User: The target is a DUF4178 domain-containing protein from Micromonosporaceae, possibly just one domain of it, and the binder is a 69-residue minibinder.

Target sequence: MDMLIGCRLAAVTRLAWHWPGDPVDLTTGPVHLVVDDGRGLLFDGRSDWSLTIVPTDPGDEGWRSAYDYGYDGGRWVGRDASGEEPFASVIAGVLSGWNPEHDEVGQLVGGTLHVGDRAVRLGLWEGEVISYAAGRG

Starting design: LEKEIKKIVEDNYDNPKVFKKAIRRLVKQNPDKVEEIKELASKFVEDVKDKIDEDDLKDIRRFIKGLGQ

A model of the two together, with the target as the first chain:
Amino acid sequence: MDMLIGCRLAAVTRLAWHWPGDPVDLTTGPVHLVVDDGRGLLFDGRSDWSLTIVPTDPGDEGWRSAYDYGYDGGRWVGRDASGEEPFASVIAGVLSGWNPEHDEVGQLVGGTLHVGDRAVRLGLWEGEVISYAAGRG
Amino acid sequence: LEKEIKKIVEDNYDNPKVFKKAIRRLVKQNPDKVEEIKELASKFVEDVKDKIDEDDLKDIRRFIKGLGQ
Repeated sequence: MDMLIGCRLAAVTRLAWHWPGDPVDLTTGPVHLVVDDGRGLLFDGRSDWSLTIVPTDPGDEGWRSAYDYGYDGGRWVGRDASGEEPFASVIAGVLSGWNPEHDEVGQLVGGTLHVGDRAVRLGLWEGEVISYAAGRG
Repeated sequence: LEKEIKKIVEDNYDNPKVFKKAIRRLVKQNPDKVEEIKELASKFVEDVKDKIDEDDLKDIRRFIKGLGQ
């Protein structure tokens, strides 16, 4: 995280599980952030209900392969979430901080990403990443 | 219904995210059978618990208990 402070947030990709015939659930799923030099961070939930943050190299889409599967017609679908809230409010802003949130045993379970004078909170619900706009905090 | 739940467990005991997606879909399709789905899913998960990572098993058990809430 610290290596990206000072960079502009260039793009956000979000993954969602989709069953044919159902609406796509746009409220949960992995989040991939990319800054203006192409470096990225992939946010996902683990089975122990901790948040993982994995750096991605410029131009390397290899992180997508972990989601290249389906079951019984359902599959992960990726989308550009740069124009969706909460990320639309912060796209093109400068990453200015990250305030991690830990549980009572010290595991990372979320945090607040500061972008310019705005913020996005990332958290977990049943091991899945959730996101929403946050005030200064 | 029993065959479907058994297949979901056998296919996805090592992928809790897909397991949850598949079971929630089955509940949605059979809203009057939530307790039957819970009982059968728990049974088949316990039948294969030795093959399941400890954290995954905890996640799956918590999920099944919360169905119908």

How does the binder sit?

Advisor: Helix 2 supplies most of the interface. Its V18, K21 and A22 lie against an aromatic patch formed by the target's W17, W19, Y69 and Y71. Around them, binder K17 makes salt bridges with target D44 and E128, R24 with E126, and R25 with D72. Helix 1 meets target Y71 through D11 and N12, while helix 4 runs past target S47, D48 and W49. All structures and binding outcomes here are computed estimates, untested by experiment.

User: Would K21F likely compromise the binder's hold on the target?

Advisor: Unlikely; the hold is predicted to tighten. The lysine lies against target W17 and W19. Phenylalanine keeps both, reaches W76 and makes a backbone hydrogen bond to W19. An aromatic ring plausibly suits these tryptophans better than a charged chain does. Binder D55 also loses its unfavorable closeness to target D48. This design becomes the incumbent, the best so far and the base for further mutations.

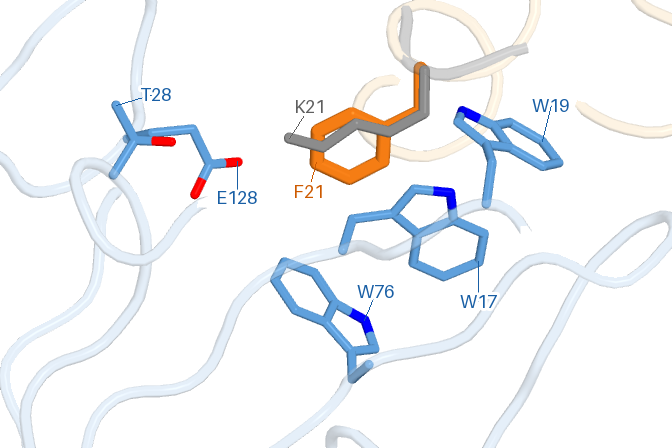
K21F with target W17, W19, T28, W76 and E128, showing the old side chain in gray, the new one in orange and target residues in blue. Here and below, any dashes link polar atoms that lie close in one sampled model; the text follows the consensus of the predictions, so the two can differ.

User: Is V18M likely to gain or lose affinity?

Advisor: It is predicted to lose affinity against the incumbent, so V18 stays. Valine and methionine both touch target W17, Y69 and Y71, so the contacts don't explain the loss. A longer, more flexible chain may pay more to settle in place.

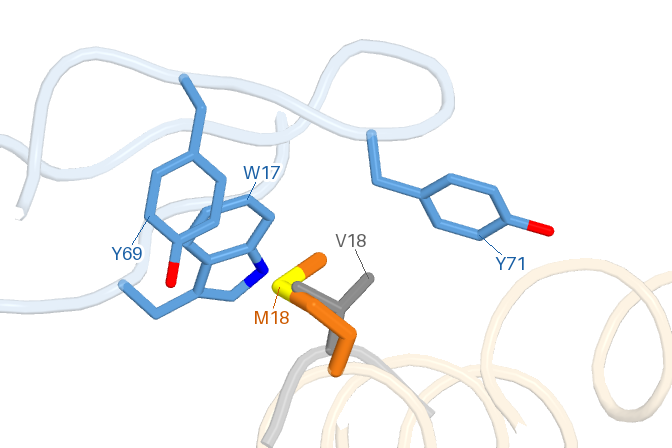
V18M with target W17, Y69 and Y71.

User: How does K17L compare with the incumbent?

Advisor: It probably matches it, and is not adopted. Leucine gives up the lysine's salt bridges to target D44 and E128 and only grazes W76. Binder R24 picks up a bridge to E128, which may compensate, although D55 again sits near the like-charged target D48.

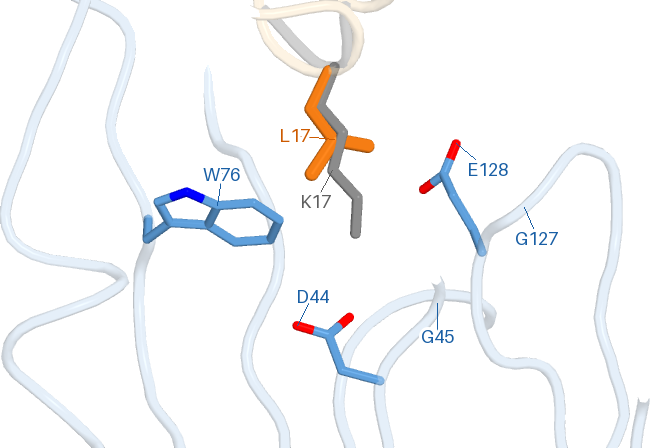
K17L with target D44, G45, W76, G127 and E128.

User: Briefly: F21V+R24E+D59K and binding?

Advisor: The prediction is severe impairment, and the incumbent stands. No reliable bound arrangement emerges, so the new contacts are unknown. The mutations remove the ring among the target's tryptophans, put an acid where R24 pairs with target E126, and replace an aspartate that hydrogen-bonds to target W49. Any of these could hurt, and this design cannot separate them.

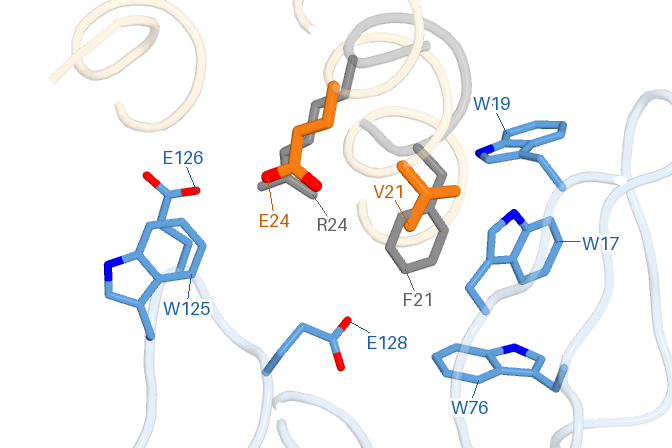
F21V and R24E with target W17, W19, W76, W125, E126 and E128.

User: Does K7E improve or worsen binding?

Advisor: Neither; it looks neutral in the model, and K7 stays. Lysine and glutamate alike only brush target Y71 from helix 1, which may be why reversing the charge matters so little. Binder K17 loses its packing against target E128 at no evident cost.

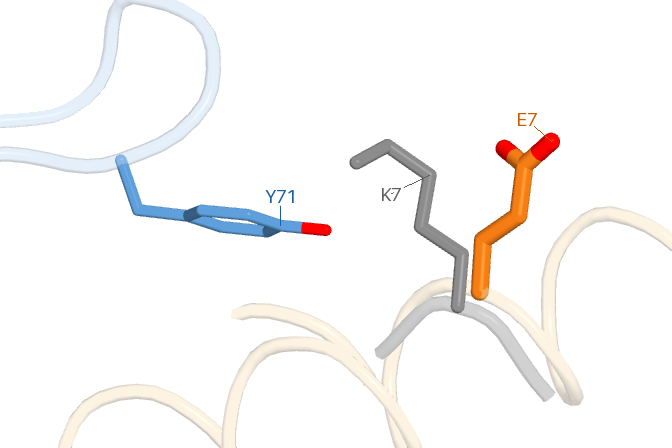
K7E with target Y71.

User: What happens to affinity with K7R?

Advisor: Predicted affinity holds steady, so the incumbent is unchanged. Arginine goes beyond the lysine's glancing contact, hydrogen-bonding to target Y71 and forming a salt bridge with D72. However, binder E4 now lies near that same acidic D72. The repulsion may cancel the gain, or bonds at this edge may simply be worth little.

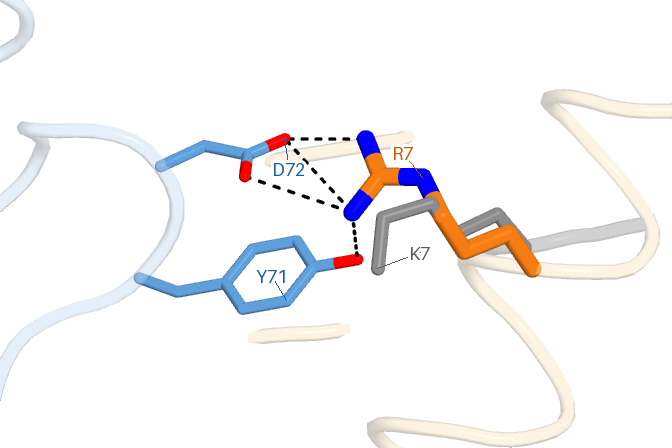
K7R with target Y71 and D72.

User: Would D11S loosen the binder's hold?

Advisor: Unlikely; the hold probably stays the same, and D11 is retained. The aspartate both rests against target Y71 and hydrogen-bonds to it, while serine keeps only the packing. That suggests the bond adds little, as often happens where water can offer a substitute.

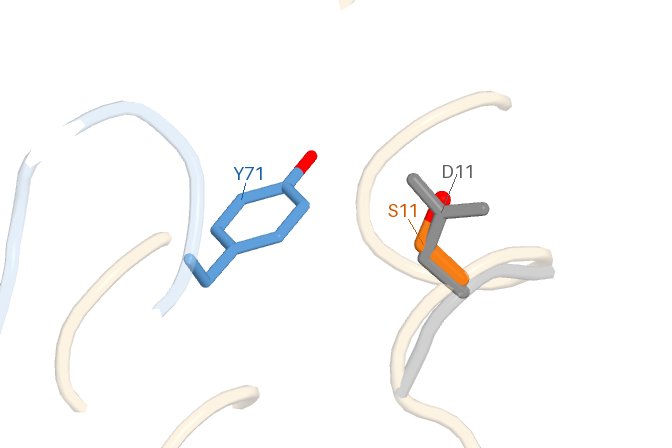
D11S with target Y71.

User: Should I expect F21P to gain or lose affinity?

Advisor: Expect a large loss, so F21 stays. The model finds no convincing way to seat this binder. Proline removes the ring that meets target W17, W19 and W76. It also lacks the backbone NH that a helix needs, so it may distort helix 2 as well.

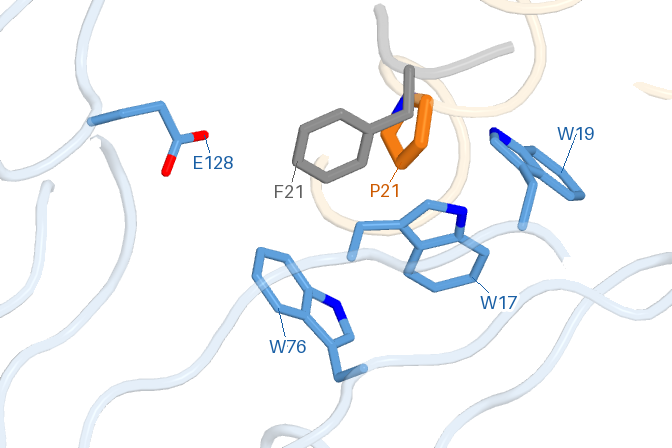
F21P with target W17, W19, W76 and E128.

User: How does F21P+R24K+R25F measure up to the incumbent?

Advisor: It is predicted to fall far short and is dropped. Again there is no trustworthy bound structure. R24K keeps a positive charge, whereas R25F removes the one that pairs with target D72 from an arginine that also leans on W19. Since F21P alone causes a similar collapse, this says little about the other two mutations.

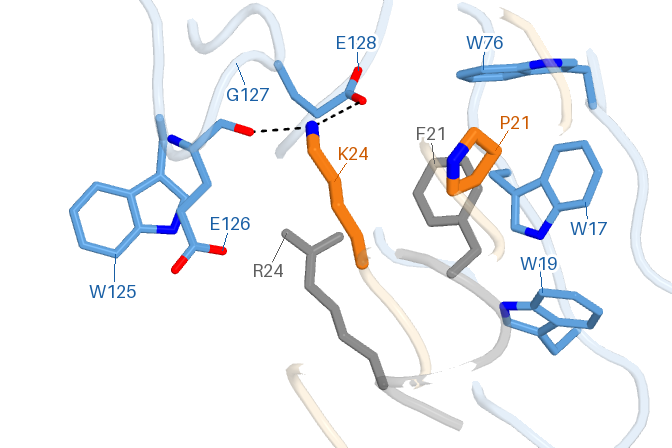
F21P and R24K with target W17, W19, W76, W125, E126, G127 and E128.

User: In short, what does F63E do to binding?

Advisor: It improves predicted binding greatly, making this the new incumbent. The phenylalanine, on helix 4, only skims target E126. Glutamate instead lies against target W49 and hydrogen-bonds to it, plausibly through the indole NH.

Contacts shift elsewhere too. Binder P16 meets target S47, and K20 gains packing and a salt bridge with E128. Meanwhile binder K17 loses its packing with target E128, V18 with W17, and F21 with W19. The benefit may therefore come partly from the whole binder settling differently.

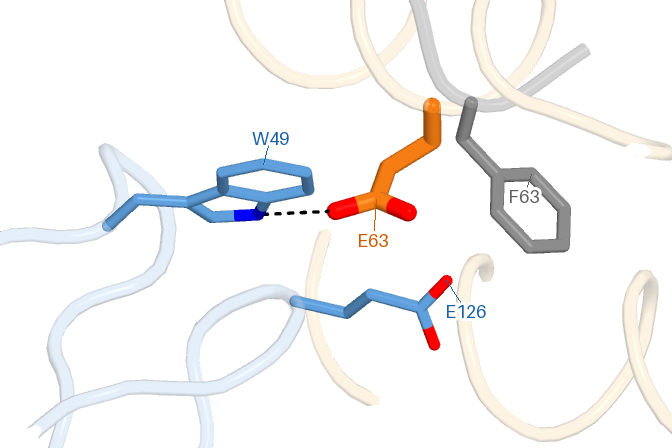
F63E with target W49 and E126.

User: Is binding better or worse with N15R+R24K+D50G?

Advisor: Better, by prediction, and all three mutations carry forward in the new incumbent. Loop position 15 trades a faint contact with target Y69 for equally faint ones with G70 and Y71. K24 keeps the arginine's salt bridge to target E126 but not its packing. Position 50, on helix 3, has no lasting target contact either way, and binder K17 newly touches target S47.

These contacts offer no clear explanation. The added net positive charge may suit this acidic site, but no single mutation can be credited.

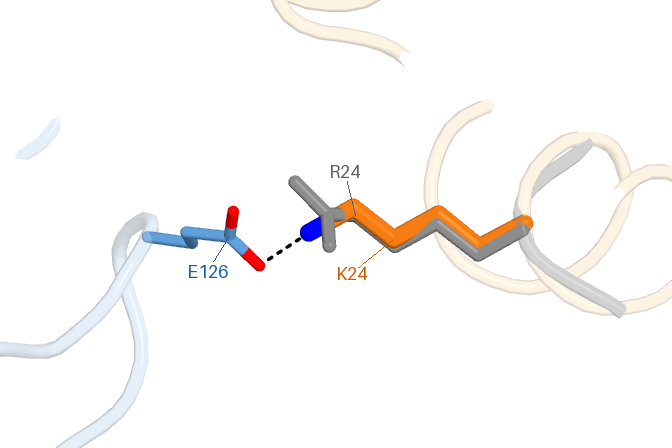
R24K with target E126.

User: How does affinity respond to D11E?

Advisor: It is expected to hold steady, and the incumbent keeps D11. Glutamate reproduces the aspartate's packing and hydrogen bond with target Y71. Together with the serine result, this suggests a position that tolerates polar side chains of different lengths.

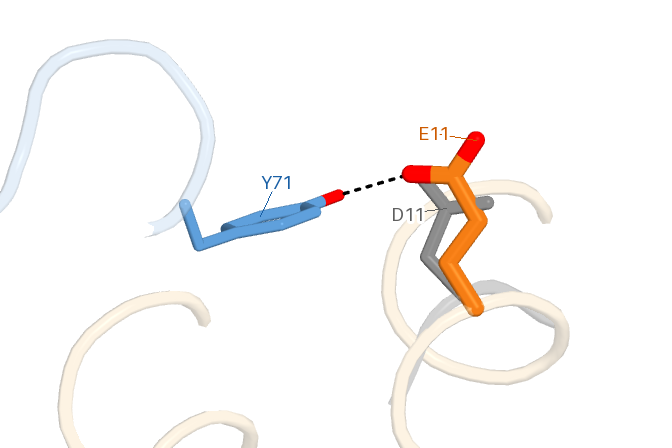
D11E with target Y71.

User: Would V18M compromise the hold of the current incumbent?

Advisor: Yes, it is predicted to weaken it, and valine stays. Here valine touches target Y69 and Y71, and methionine adds W17. But binder K17 loses contact with target S47, and A22 with W19. With a loss in both backgrounds, the compact valine seems the better fit, even when methionine reaches more of the target.

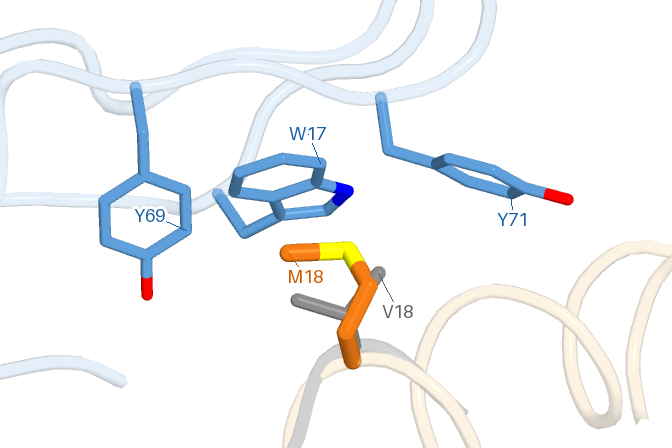
V18M with target W17, Y69 and Y71.

User: Is R62V likely to gain or lose affinity?

Advisor: It is likely to lose affinity, so R62 is kept. The arginine lies along target D48 and W49 and hydrogen-bonds to the backbone of D48. Valine manages only a slight touch on W49, presumably being too short, and its side chain cannot donate a hydrogen bond. Binder D59 also loses its hydrogen bond to target S47, and K17 its contact there.

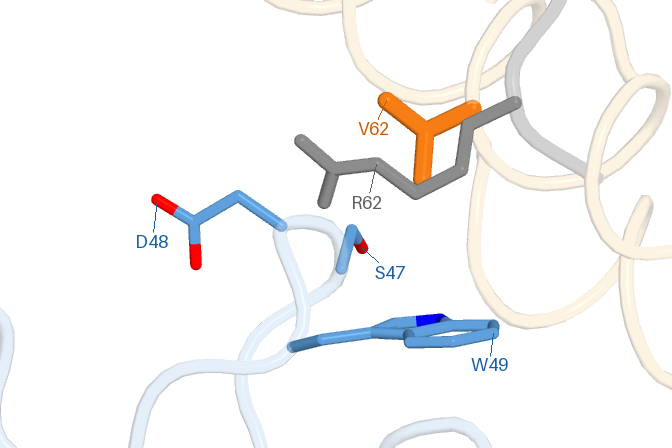
R62V with target S47, D48 and W49.

User: How does D55E fare against the incumbent?

Advisor: It probably performs about the same and is not taken up. In this background neither aspartate nor glutamate at this helix 4 position stays in contact with the target, and the charge is unchanged.

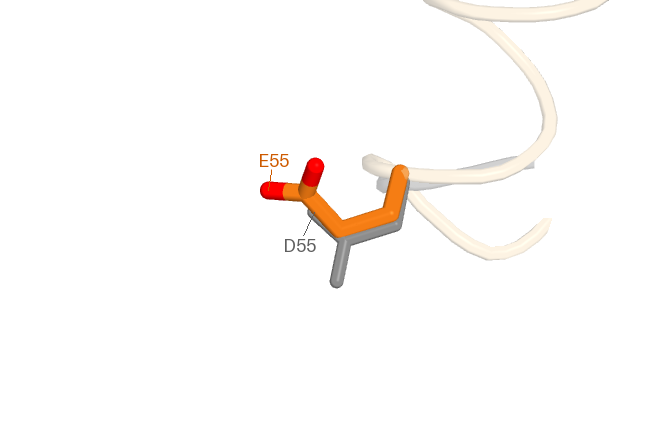
D55E, with no target residue near enough to draw.

User: Briefly: E36L and binding?

Advisor: No appreciable effect is predicted, and E36 remains. This helix 3 position makes no sustained target contact as glutamate or leucine, so the new hydrophobic chain has no partner there. Removing an acid evidently does not always help, even with an acidic target site.

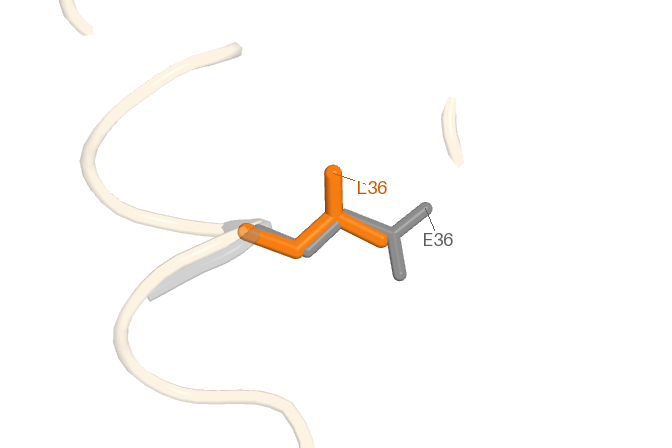
E36L, with no target residue near enough to draw.

User: Does F21W improve or worsen binding?

Advisor: It worsens predicted binding, so the incumbent keeps F21. Tryptophan meets target W17, W76 and E128, just as phenylalanine does. However, binder K17 loses its salt bridge to target D44, and A22 its contact with W19. The larger ring may nudge helix 2 away from those partners.

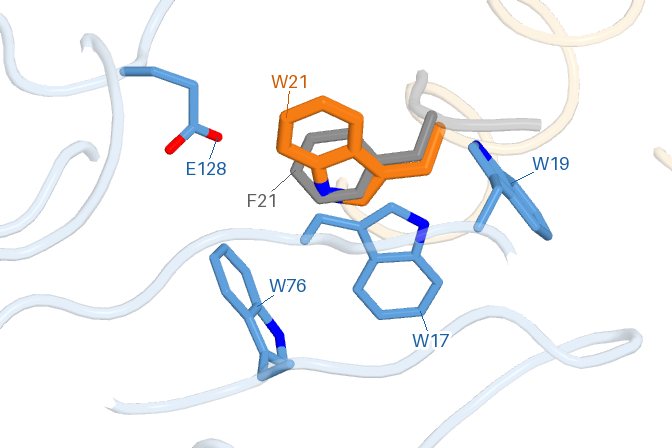
F21W with target W17, W19, W76 and E128.

User: Which design is best overall?

Advisor: The one carrying N15R+K21F+R24K+D50G+F63E. It is predicted to bind far better than the starting design, and its interface is modeled with confidence.

Final design: LEKEIKKIVEDNYDRPKVFKFAIKRLVKQNPDKVEEIKELASKFVEDVKGKIDEDDLKDIRREIKGLGQ

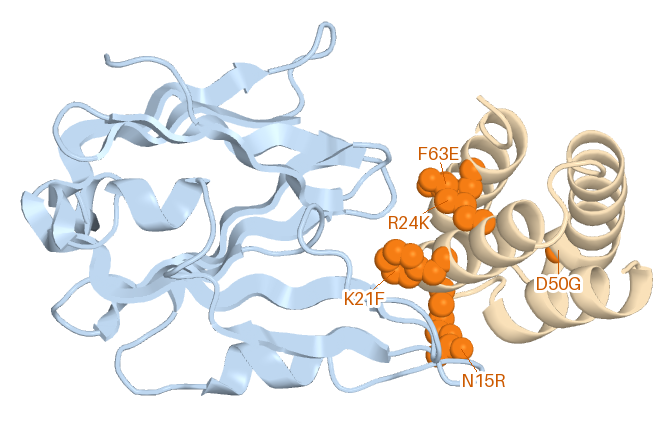
The final complex, with the target in pale blue, the binder in pale orange and side chains that differ from the start as orange spheres.

User: What does this target want from a binder?

Advisor: The predictions favor a closely fitted hydrophobic center on helix 2. Position 21 does best with phenylalanine against target W17 and W76, ahead of lysine or the bulkier tryptophan. Position 18 prefers valine to methionine beside target Y69 and Y71, and A22 sits against W19 and Y71, though it is never varied.

On helix 4, they favor long polar side chains at target W49: glutamate at 63 to hydrogen-bond to it, and arginine at 62 to lie alongside and reach the backbone of D48. Binder D59 adds a hydrogen bond to target S47.

Around the center, binder K17, K20, K24 and R25 complement the target's D44, E128, E126 and D72. Their individual worth is less certain, since K17L is neutral where tried and the others are never changed alone. Binder positions 7, 11, 36 and 55 tolerate the substitutions tried without benefiting.

The predictions argue against proline at 21, a larger side chain at 18 or 21, and a short hydrophobic one at 62. They also caution against counting on an extra contact to help, especially when neighboring residues lose theirs.